Mutating an antibody Fv against a copper-binding protein

The target is a copper-binding protein from Kouleothrix: METEQLLVPEISCNHCVRAISDAVNALPGVQLVTVDLAGKTVRVAHDRRTDLAAIMGAINEAGYEEIAVLT

The starting Fv, with its heavy chain (HC) and light chain (LC) each numbered sequentially, is: VH: QVQLVQSGGEVKKPGASVKVSCKASGYAIEFLSLSWVRQAPGQGLEWMGWIFPRYGDIKYAQKVQGRVSMTIDTHTSTANMELRSLRSDDTAVYYCAKLHPHQLSSGRYYTINVWGQGTTVTVSS VL: DVVMTQSPLSLPVTLGQPASISCRSSQSLLDSEGISWLSWFQQRPGQSPRRLIYKASTRSSGVPDRFSGSGSGTDFTLKISRVEAEDVGVYYCMQSLQLPFTFGGGTKVEIK

Computed backbone of the complex, before any changes:
């Protein structure tokens, strides 16, 4: 089980929260998605059925161009 | 960030085929929507088509329809564009380019936000 | 196909002075929500194109604020408020409202 933490500066409203949550939850092996509107962050708990590249791809495909991995 | 790294330049004779590869990094390629654009020497940019792997949508520009194939290989994270029956006026730099989606209530629109470095294809003699 | 016409074809400019590039489309680029699907690209000598502006006036991340886009529908302008040496290259507009995507013929910016 791994956790990704991402900064997505374009998050601006609850529609963004839902769009990102829906896109990431559609991936296999995603256990939990937490989107922090104020902090503009996305946290994803997942198993090995998905990886960081797929998570970032899903968020990008939902319309979010800027995505940074937080350490 | 997405990076697109293309295969090396090629010299071909008329009638041959060429395959230009575009390797994606950063995002899983099955989520990337890609266009191919070419630029003849000293000329402007010409759109050749697009491939949207998640939607199974492929469209080719009329000028190259019937001679071009665009594919995705998820195992190697590589997009390929093959152009067959080459002619001297196919001499150009070929770019792969990432489309960025913009979802509106009225529909889905695209801009090009990332370009590969280009692959020179020369068709001569 | 939507025809994109740029002017001028060649634009010699003095360092530190403004530059203005025009792009006109044969059809409106507006969608039903009033967004114009017009992008501007910069191609420096020997390099691939780089997106500067999209949706007519939105600056891409990392693009200096001396670049601005304006216009709507069929008539668009790219402005460089103070030209720097690194701005030499060819600038292209592109419409992405409908297929096929089509580009302007380019405007070569050079230092005079």
């Amino acid at each position: 089980m791994e956790t990704e933490q991402l900064l997505v500066p374009e998050i601006s409203c609850n529609h963004c929260v839902r769009a990102i949550s829906d896109a990431v939850n559609a991936l296999p092996g995603v256990q939990l998605v937490t989107v922090d509107l104020a902090g503009k962050t996305v946290r994803v708990a997942h198993d090995r059925r998905t990886d960081l590249a797929a998570i970032m791809g899903a968020i990008n495909e939902a319309g979010y161009e800027e995505i940074a991995v937080l350490t | 960030q997405v990076q697109l790294v293309q295969s090396g330049g090629e010299v071909k004779k008329p009638g041959a085929s060429v395959k230009v590869s575009c390797k994606a990094s950063g995002y899983a390629i099955e989520f990337l929507s890609l266009s191919w654009v070419r630029q003849a020497p000293g000329q402007g940019l010409e759109w050749m088509g697009w491939i949207f792997p998640r939607y199974g949508d492929i469209k080719y520009a009329q000028k190259v329809q019937g001679r071009v194939s665009m594919t995705i290989d998820t195992h190697t994270s590589t997009a390929n564009m093959e152009l067959r029956s080459l002619r001297s006026d196919d001499t150009a730099v070929y770019y792969c380019a990432k489309l960025h989606p913009h979802q509106l209530s009225s529909g889905r629109y695209y801009t090009i936000n990332v370009w590969g470095q280009g692959t020179t294809v020369t068709v001569s003699s | 196909d939507v025809v994109m016409t740029q002017s001028p074809l060649s634009l010699p400019v003095t360092l530190g002075q403004p530059a203005s590039i025009s792009c006109r489309s044969s059809q409106s680029l507006l969608d039903s929500e009033g967004i114009s699907w017009l992008s501007w690209f910069q191609q420096r000598p020997g390099q691939s194109p780089r997106r500067l502006i999209y949706k007519a006036s939105t600056r891409s991340s990392g693009v200096p604020d001396r670049f601005s886009g304006s216009g709507s529908g069929t008539d668009f302008t790219l402005k460089i408020s103070r030209v720097e040496a690194e701005d030499v290259g060819v600038y292209y507009c592109m419409q992405s409202l409908q297929l096929p995507f089509t580009f302007g013929g380019g405007t070569k910016v050079e230092i005079k």

All structures and binding changes here are computed predictions, not measurements.

The first candidate changes HC K to E at position 98 and H to F at 100. Frankly, the prediction looks like a big step backward. HC K98 hydrogen-bonds to target N60, while HC H100 bonds to the backbone of target G63 and rests against Y64 and E65. The mutant has no reliable pose, perhaps because it gives up these polar partners.

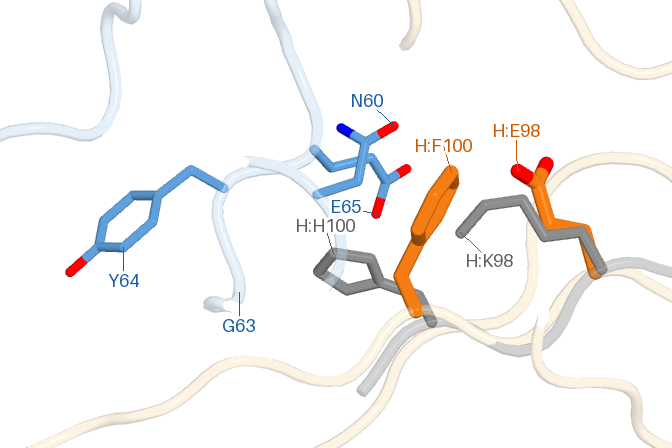
HC H100F and K98E near target N60, G63, Y64 and E65, with old side chains gray, new ones orange and target residues blue. Dashes in these pictures mark polar contacts in a single prediction; the description keeps to bonds found in a majority of the models.

Next come HC Y to N at 27, HC Y to R at 55 and LC S to K at 61. This mutant is expected to bind far less avidly than the current lead, still the starting design. It removes the HC Y27 ring from target M56, G57 and N60 and replaces hydrogen-bond partners of target E61 and E66. Its own contacts are uncertain.

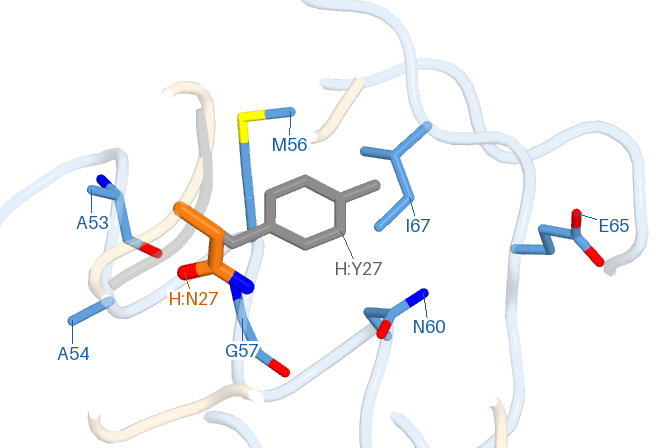
HC Y27N, overlaid on the lead's pose, near target M56, G57 and N60.

Changing HC R to H at 54 and Y to R at 55 is classed as roughly neutral for predicted affinity, so the lead stays. HC H54 packs against target E61, which the original arginine only grazes, and HC R55 replaces a hydrogen bond to E61 with a salt bridge. Closer contact evidently need not bring a net gain.

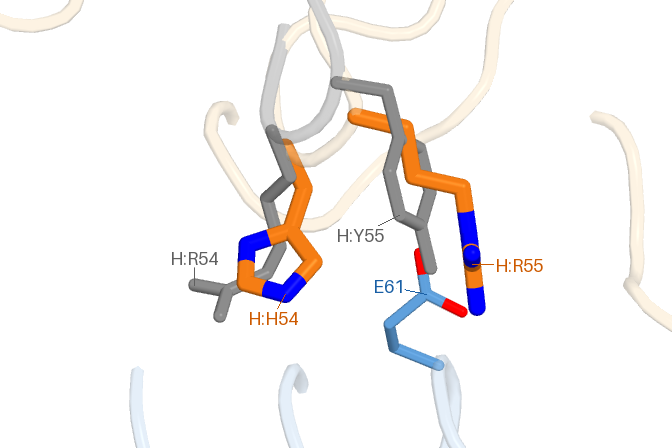
HC Y55R and R54H beside target E61.

A candidate with HC A to G at 28, F to N at 31 and D to S at 57 badly underperforms the lead in prediction, with no dependable placement. In the lead, HC A28 shares a backbone hydrogen bond with target A53, and HC F31 covers target L27, A54, G57 and A58. Asparagine probably suits that nonpolar patch poorly. HC D57 has no lasting contact to lose.

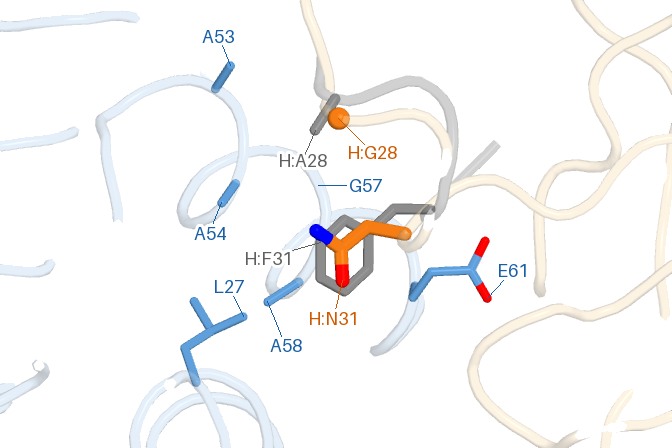
HC F31N and A28G near target L27, A53, A54, G57 and A58.

For HC F to N at 31 with F to Y at 52, predicted binding deteriorates sharply and the pose is again unresolved. Since HC F52 does not consistently touch the target, suspicion falls on the lost ring at 31.

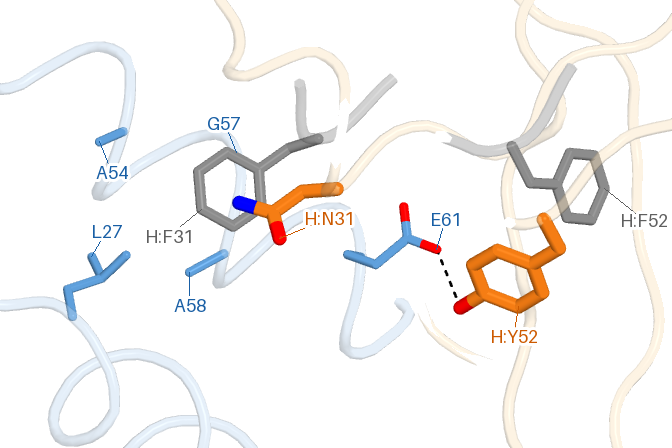
HC F31N and F52Y with target L27, A54, G57, A58 and E61.

Bearing HC Y to F at 27, HC P to G at 101 and LC S to D at 61, the binder is predicted to bind much less strongly. HC P101 sits against target E61, and LC S61 hydrogen-bonds to target E66. Glycine may loosen the loop and aspartate may repel E66, but there is no trustworthy pose to check.

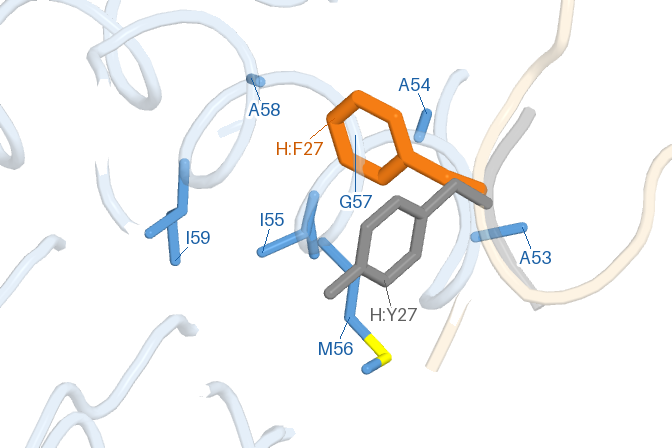
HC Y27F, overlaid on the lead's pose, beside target A53 through I59.

The candidate with HC Y to N at 27 and F to T at 31 looks like a major setback in prediction, and cannot be placed reliably. The original rings lie on the target around G57, where the absence of a side chain leaves room for flat groups. Small polar replacements would probably cover that surface poorly.

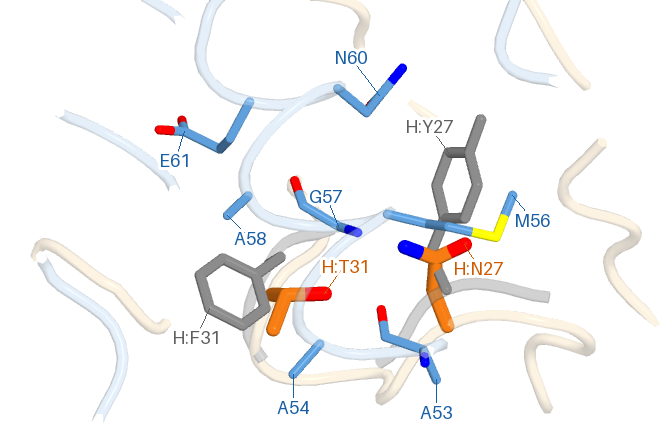
HC Y27N and F31T, overlaid on the lead's pose, near target A54, M56, G57 and A58.

With HC Y to W at 27, F to W at 31 and R to K at 54, the binder is expected to hold the target far less avidly than the lead does. No clear pose emerges. HC R54 has little contact to lose, so crowding by the larger rings around target G57 is a plausible cause.

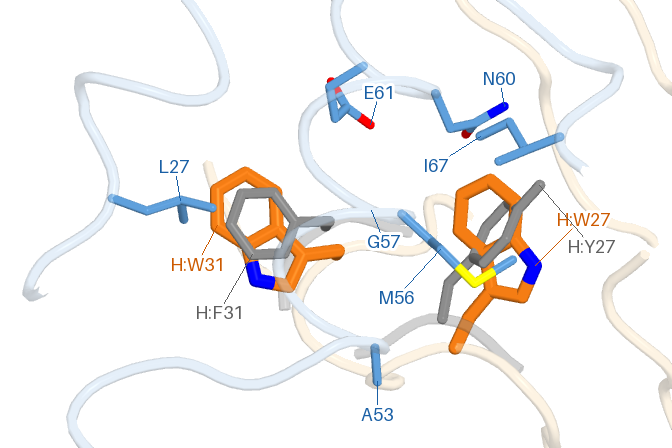
HC Y27W and F31W near target L27, M56, G57, N60 and E61.

Changing HC Y to T at 55 and LC I to V at 35 is predicted to enhance affinity, and both mutations enter the current lead. HC T55 drops the tyrosine's hydrogen bond to target E61, while HC R54 gains a salt bridge to that glutamate and HC F31 packs against it. The smaller residue may let its neighbors settle closer. Meanwhile, HC R108 loses its salt bridge to target E61, and LC S61 its bond to target E66. LC position 35 makes no stable contact either way, but its contribution cannot be separated.

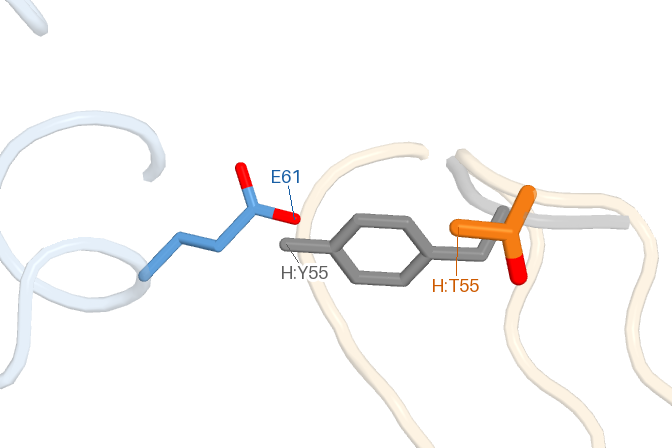
HC Y55T beside target E61.

The pairing of HC R to H at 54 with LC Y to H at 54 falls short of the new lead in predicted binding. HC H54 only brushes target E61, giving up the salt bridge, and HC F31 loses its E61 contact. LC H54 loses a faint touch on target E65. The HC R108 and LC S61 interactions return, apparently without compensating.

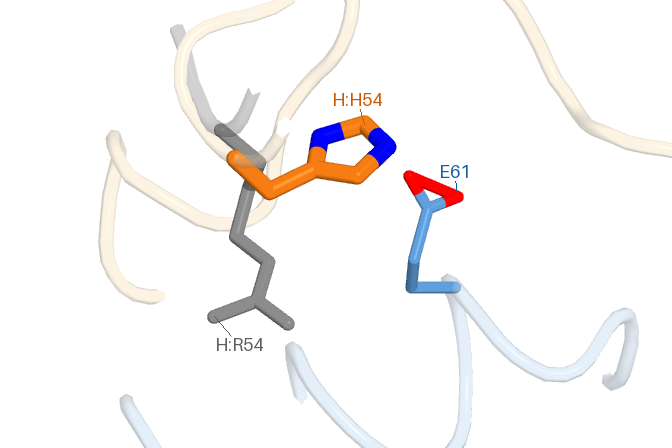
HC R54H beside target E61.

For HC G to I at 26 and F to M at 31, modelled binding falls steeply, leaving no credible pose. HC G26 skims target A53 and M56, where isoleucine might not fit. Methionine is nonpolar but lacks the flat face that HC F31 lays over target G57 and its neighbors.

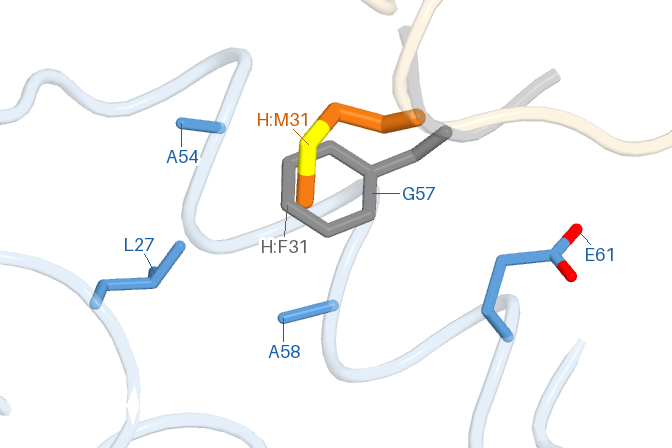
HC F31M near target L27, A54, G57, A58 and E61.

Bearing HC Y to I at 27, A to W at 28 and N to H at 113, the binder is predicted to bind much more strongly and becomes the current lead. In place of alanine's backbone bond to target A53, HC W28 spreads across target P28, T50, D51 and A54 and hydrogen-bonds to D51. HC I27 loses the tyrosine's packing, and HC H113 only grazes target E65, to which the asparagine hydrogen-bonds. Tryptophan, with its broad ring and hydrogen-bond donor, is the likeliest contributor, though it is not tested alone.

The pose also shifts. HC K98 trades its bond to target N60 for a salt bridge with E61, HC S33 bonds to that same glutamate as HC R54 lets go, and HC H102 bonds to target E10.

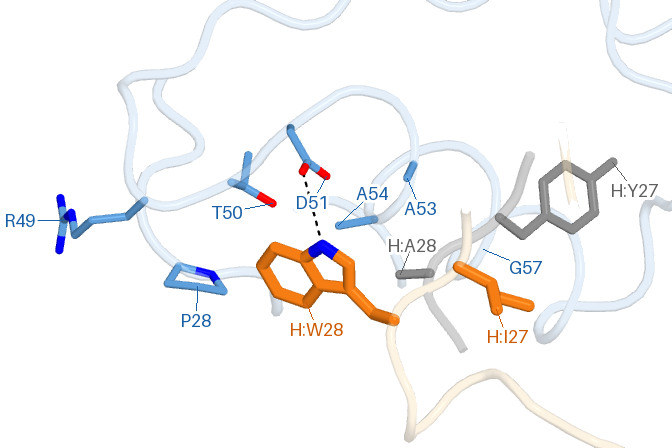
HC A28W and Y27I near target P28, T50, D51, A53 and A54.

The candidate with HC W to A at 28, F to G at 52 and T to S at 111 looks like a large step backward in prediction. HC A28 regains its backbone bond to target A53 but loses the broad packing. HC S111 lacks threonine's hydrogen bond to target E65, and HC G52 loses a slight touch on target E61. The pose moves, breaking the HC S33 and K98 links to E61. This fits tryptophan acting as an anchor, without proving it.

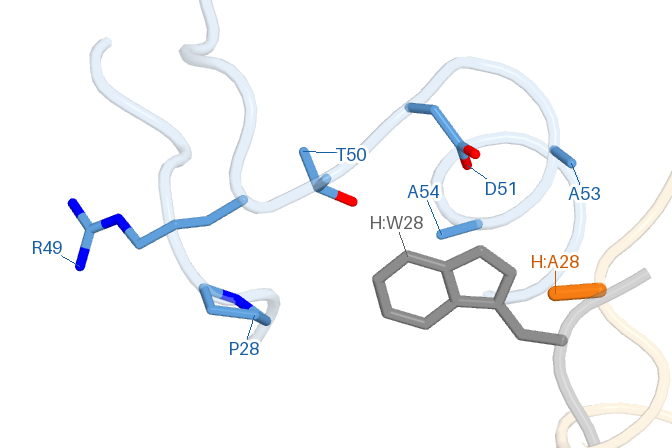
HC W28A near target P28, T50, D51, A53 and A54.

With HC G to D at 26 and F to T at 31, the mutant is expected to bind far less tightly than the lead, and its placement is uncertain. Aspartate brings charge to a position bordering nonpolar target A53, and threonine probably cannot span the patch under HC F31.

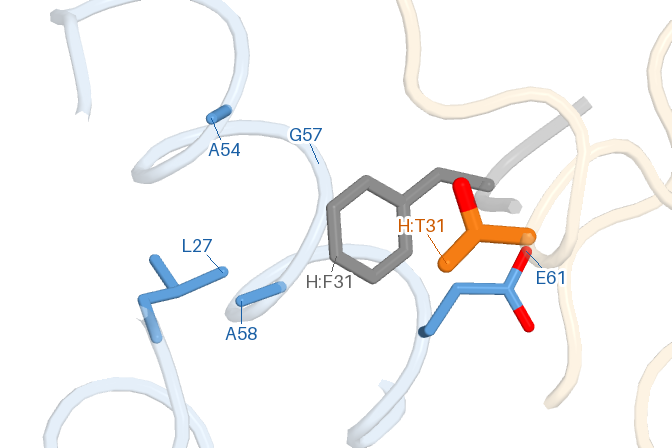
HC F31T near target L27, A54, G57, A58 and E61.

Changing HC W to G at 28, F to N at 31 and Y to I at 109 is predicted to reduce affinity greatly, with no settled pose. HC Y109 has no persistent target contact, so removing the rings that cover target L27, P28 and the helix around A54 is the likelier cause.

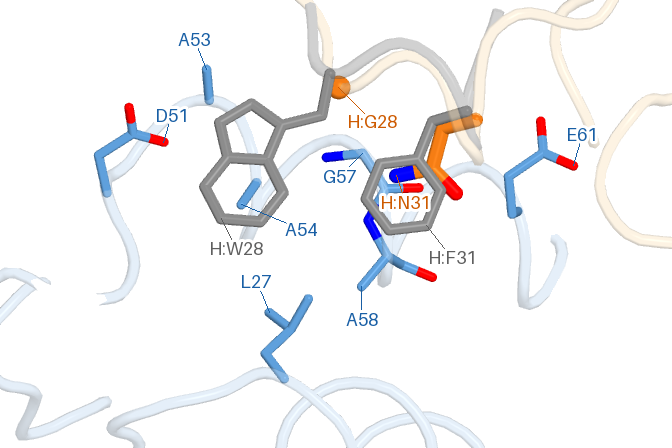
HC F31N and W28G, overlaid on the lead's pose, near target L27, D51, A54 and G57.

A candidate with HC F to R at 52, Q to T at 103 and T to R at 111 trails far behind the lead in predicted binding. In the lead, HC F52 grazes target E61, HC Q103 pairs backbones with target G63, and HC T111 hydrogen-bonds to target E65. Arginines near glutamates sound attractive but may be too bulky here. Without a reliable pose, the cause stays open.

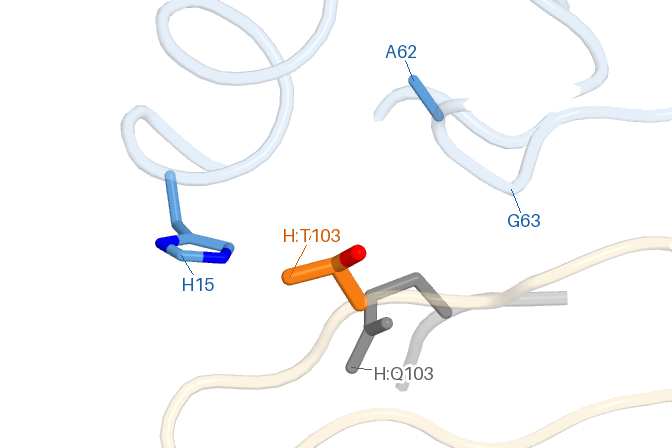
HC Q103T near target H15, A62 and G63.

The best design, predicted to bind far better than the start, carries HC I27, W28, T55 and H113, and LC V35: VH: QVQLVQSGGEVKKPGASVKVSCKASGIWIEFLSLSWVRQAPGQGLEWMGWIFPRTGDIKYAQKVQGRVSMTIDTHTSTANMELRSLRSDDTAVYYCAKLHPHQLSSGRYYTIHVWGQGTTVTVSS VL: DVVMTQSPLSLPVTLGQPASISCRSSQSLLDSEGVSWLSWFQQRPGQSPRRLIYKASTRSSGVPDRFSGSGSGTDFTLKISRVEAEDVGVYYCMQSLQLPFTFGGGTKVEIK

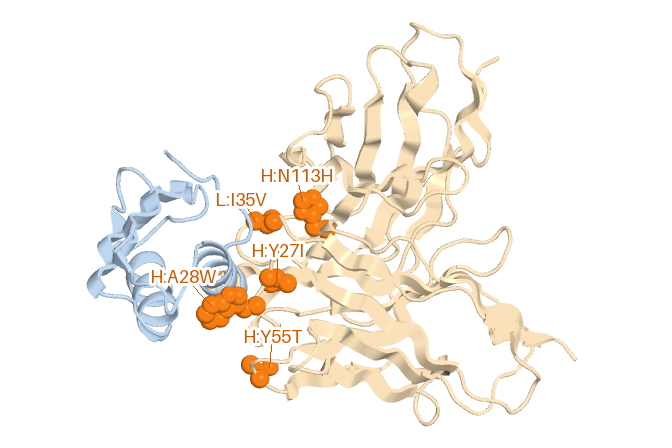
The whole complex, with the target pale blue, the binder pale orange and side chains that differ from the start as orange spheres.

The predictions favor aromatic cover for this target's nonpolar surface: tryptophan at HC 28, reaching target P28, D51 and A54, and phenylalanine at HC 31, over target L27, A54, G57 and A58. Every candidate replacing HC F31 fares far worse, though each carries other mutations too. A ring at HC 27 appears dispensable alongside HC W28.

They also favor well-placed polar or positive partners for the target's glutamates: HC S33 and K98 for E61; HC H102, HC T111 and LC R51 for E65; LC Y54 for E66; and HC H102 and LC K55 for E10. HC H100 and P101 add packing, while HC Q103 and R108 hold the target backbone. On this evidence, avoid shrinking HC W28, replacing HC F31, disturbing HC 98 to 101, or adding arginines merely because a glutamate is near.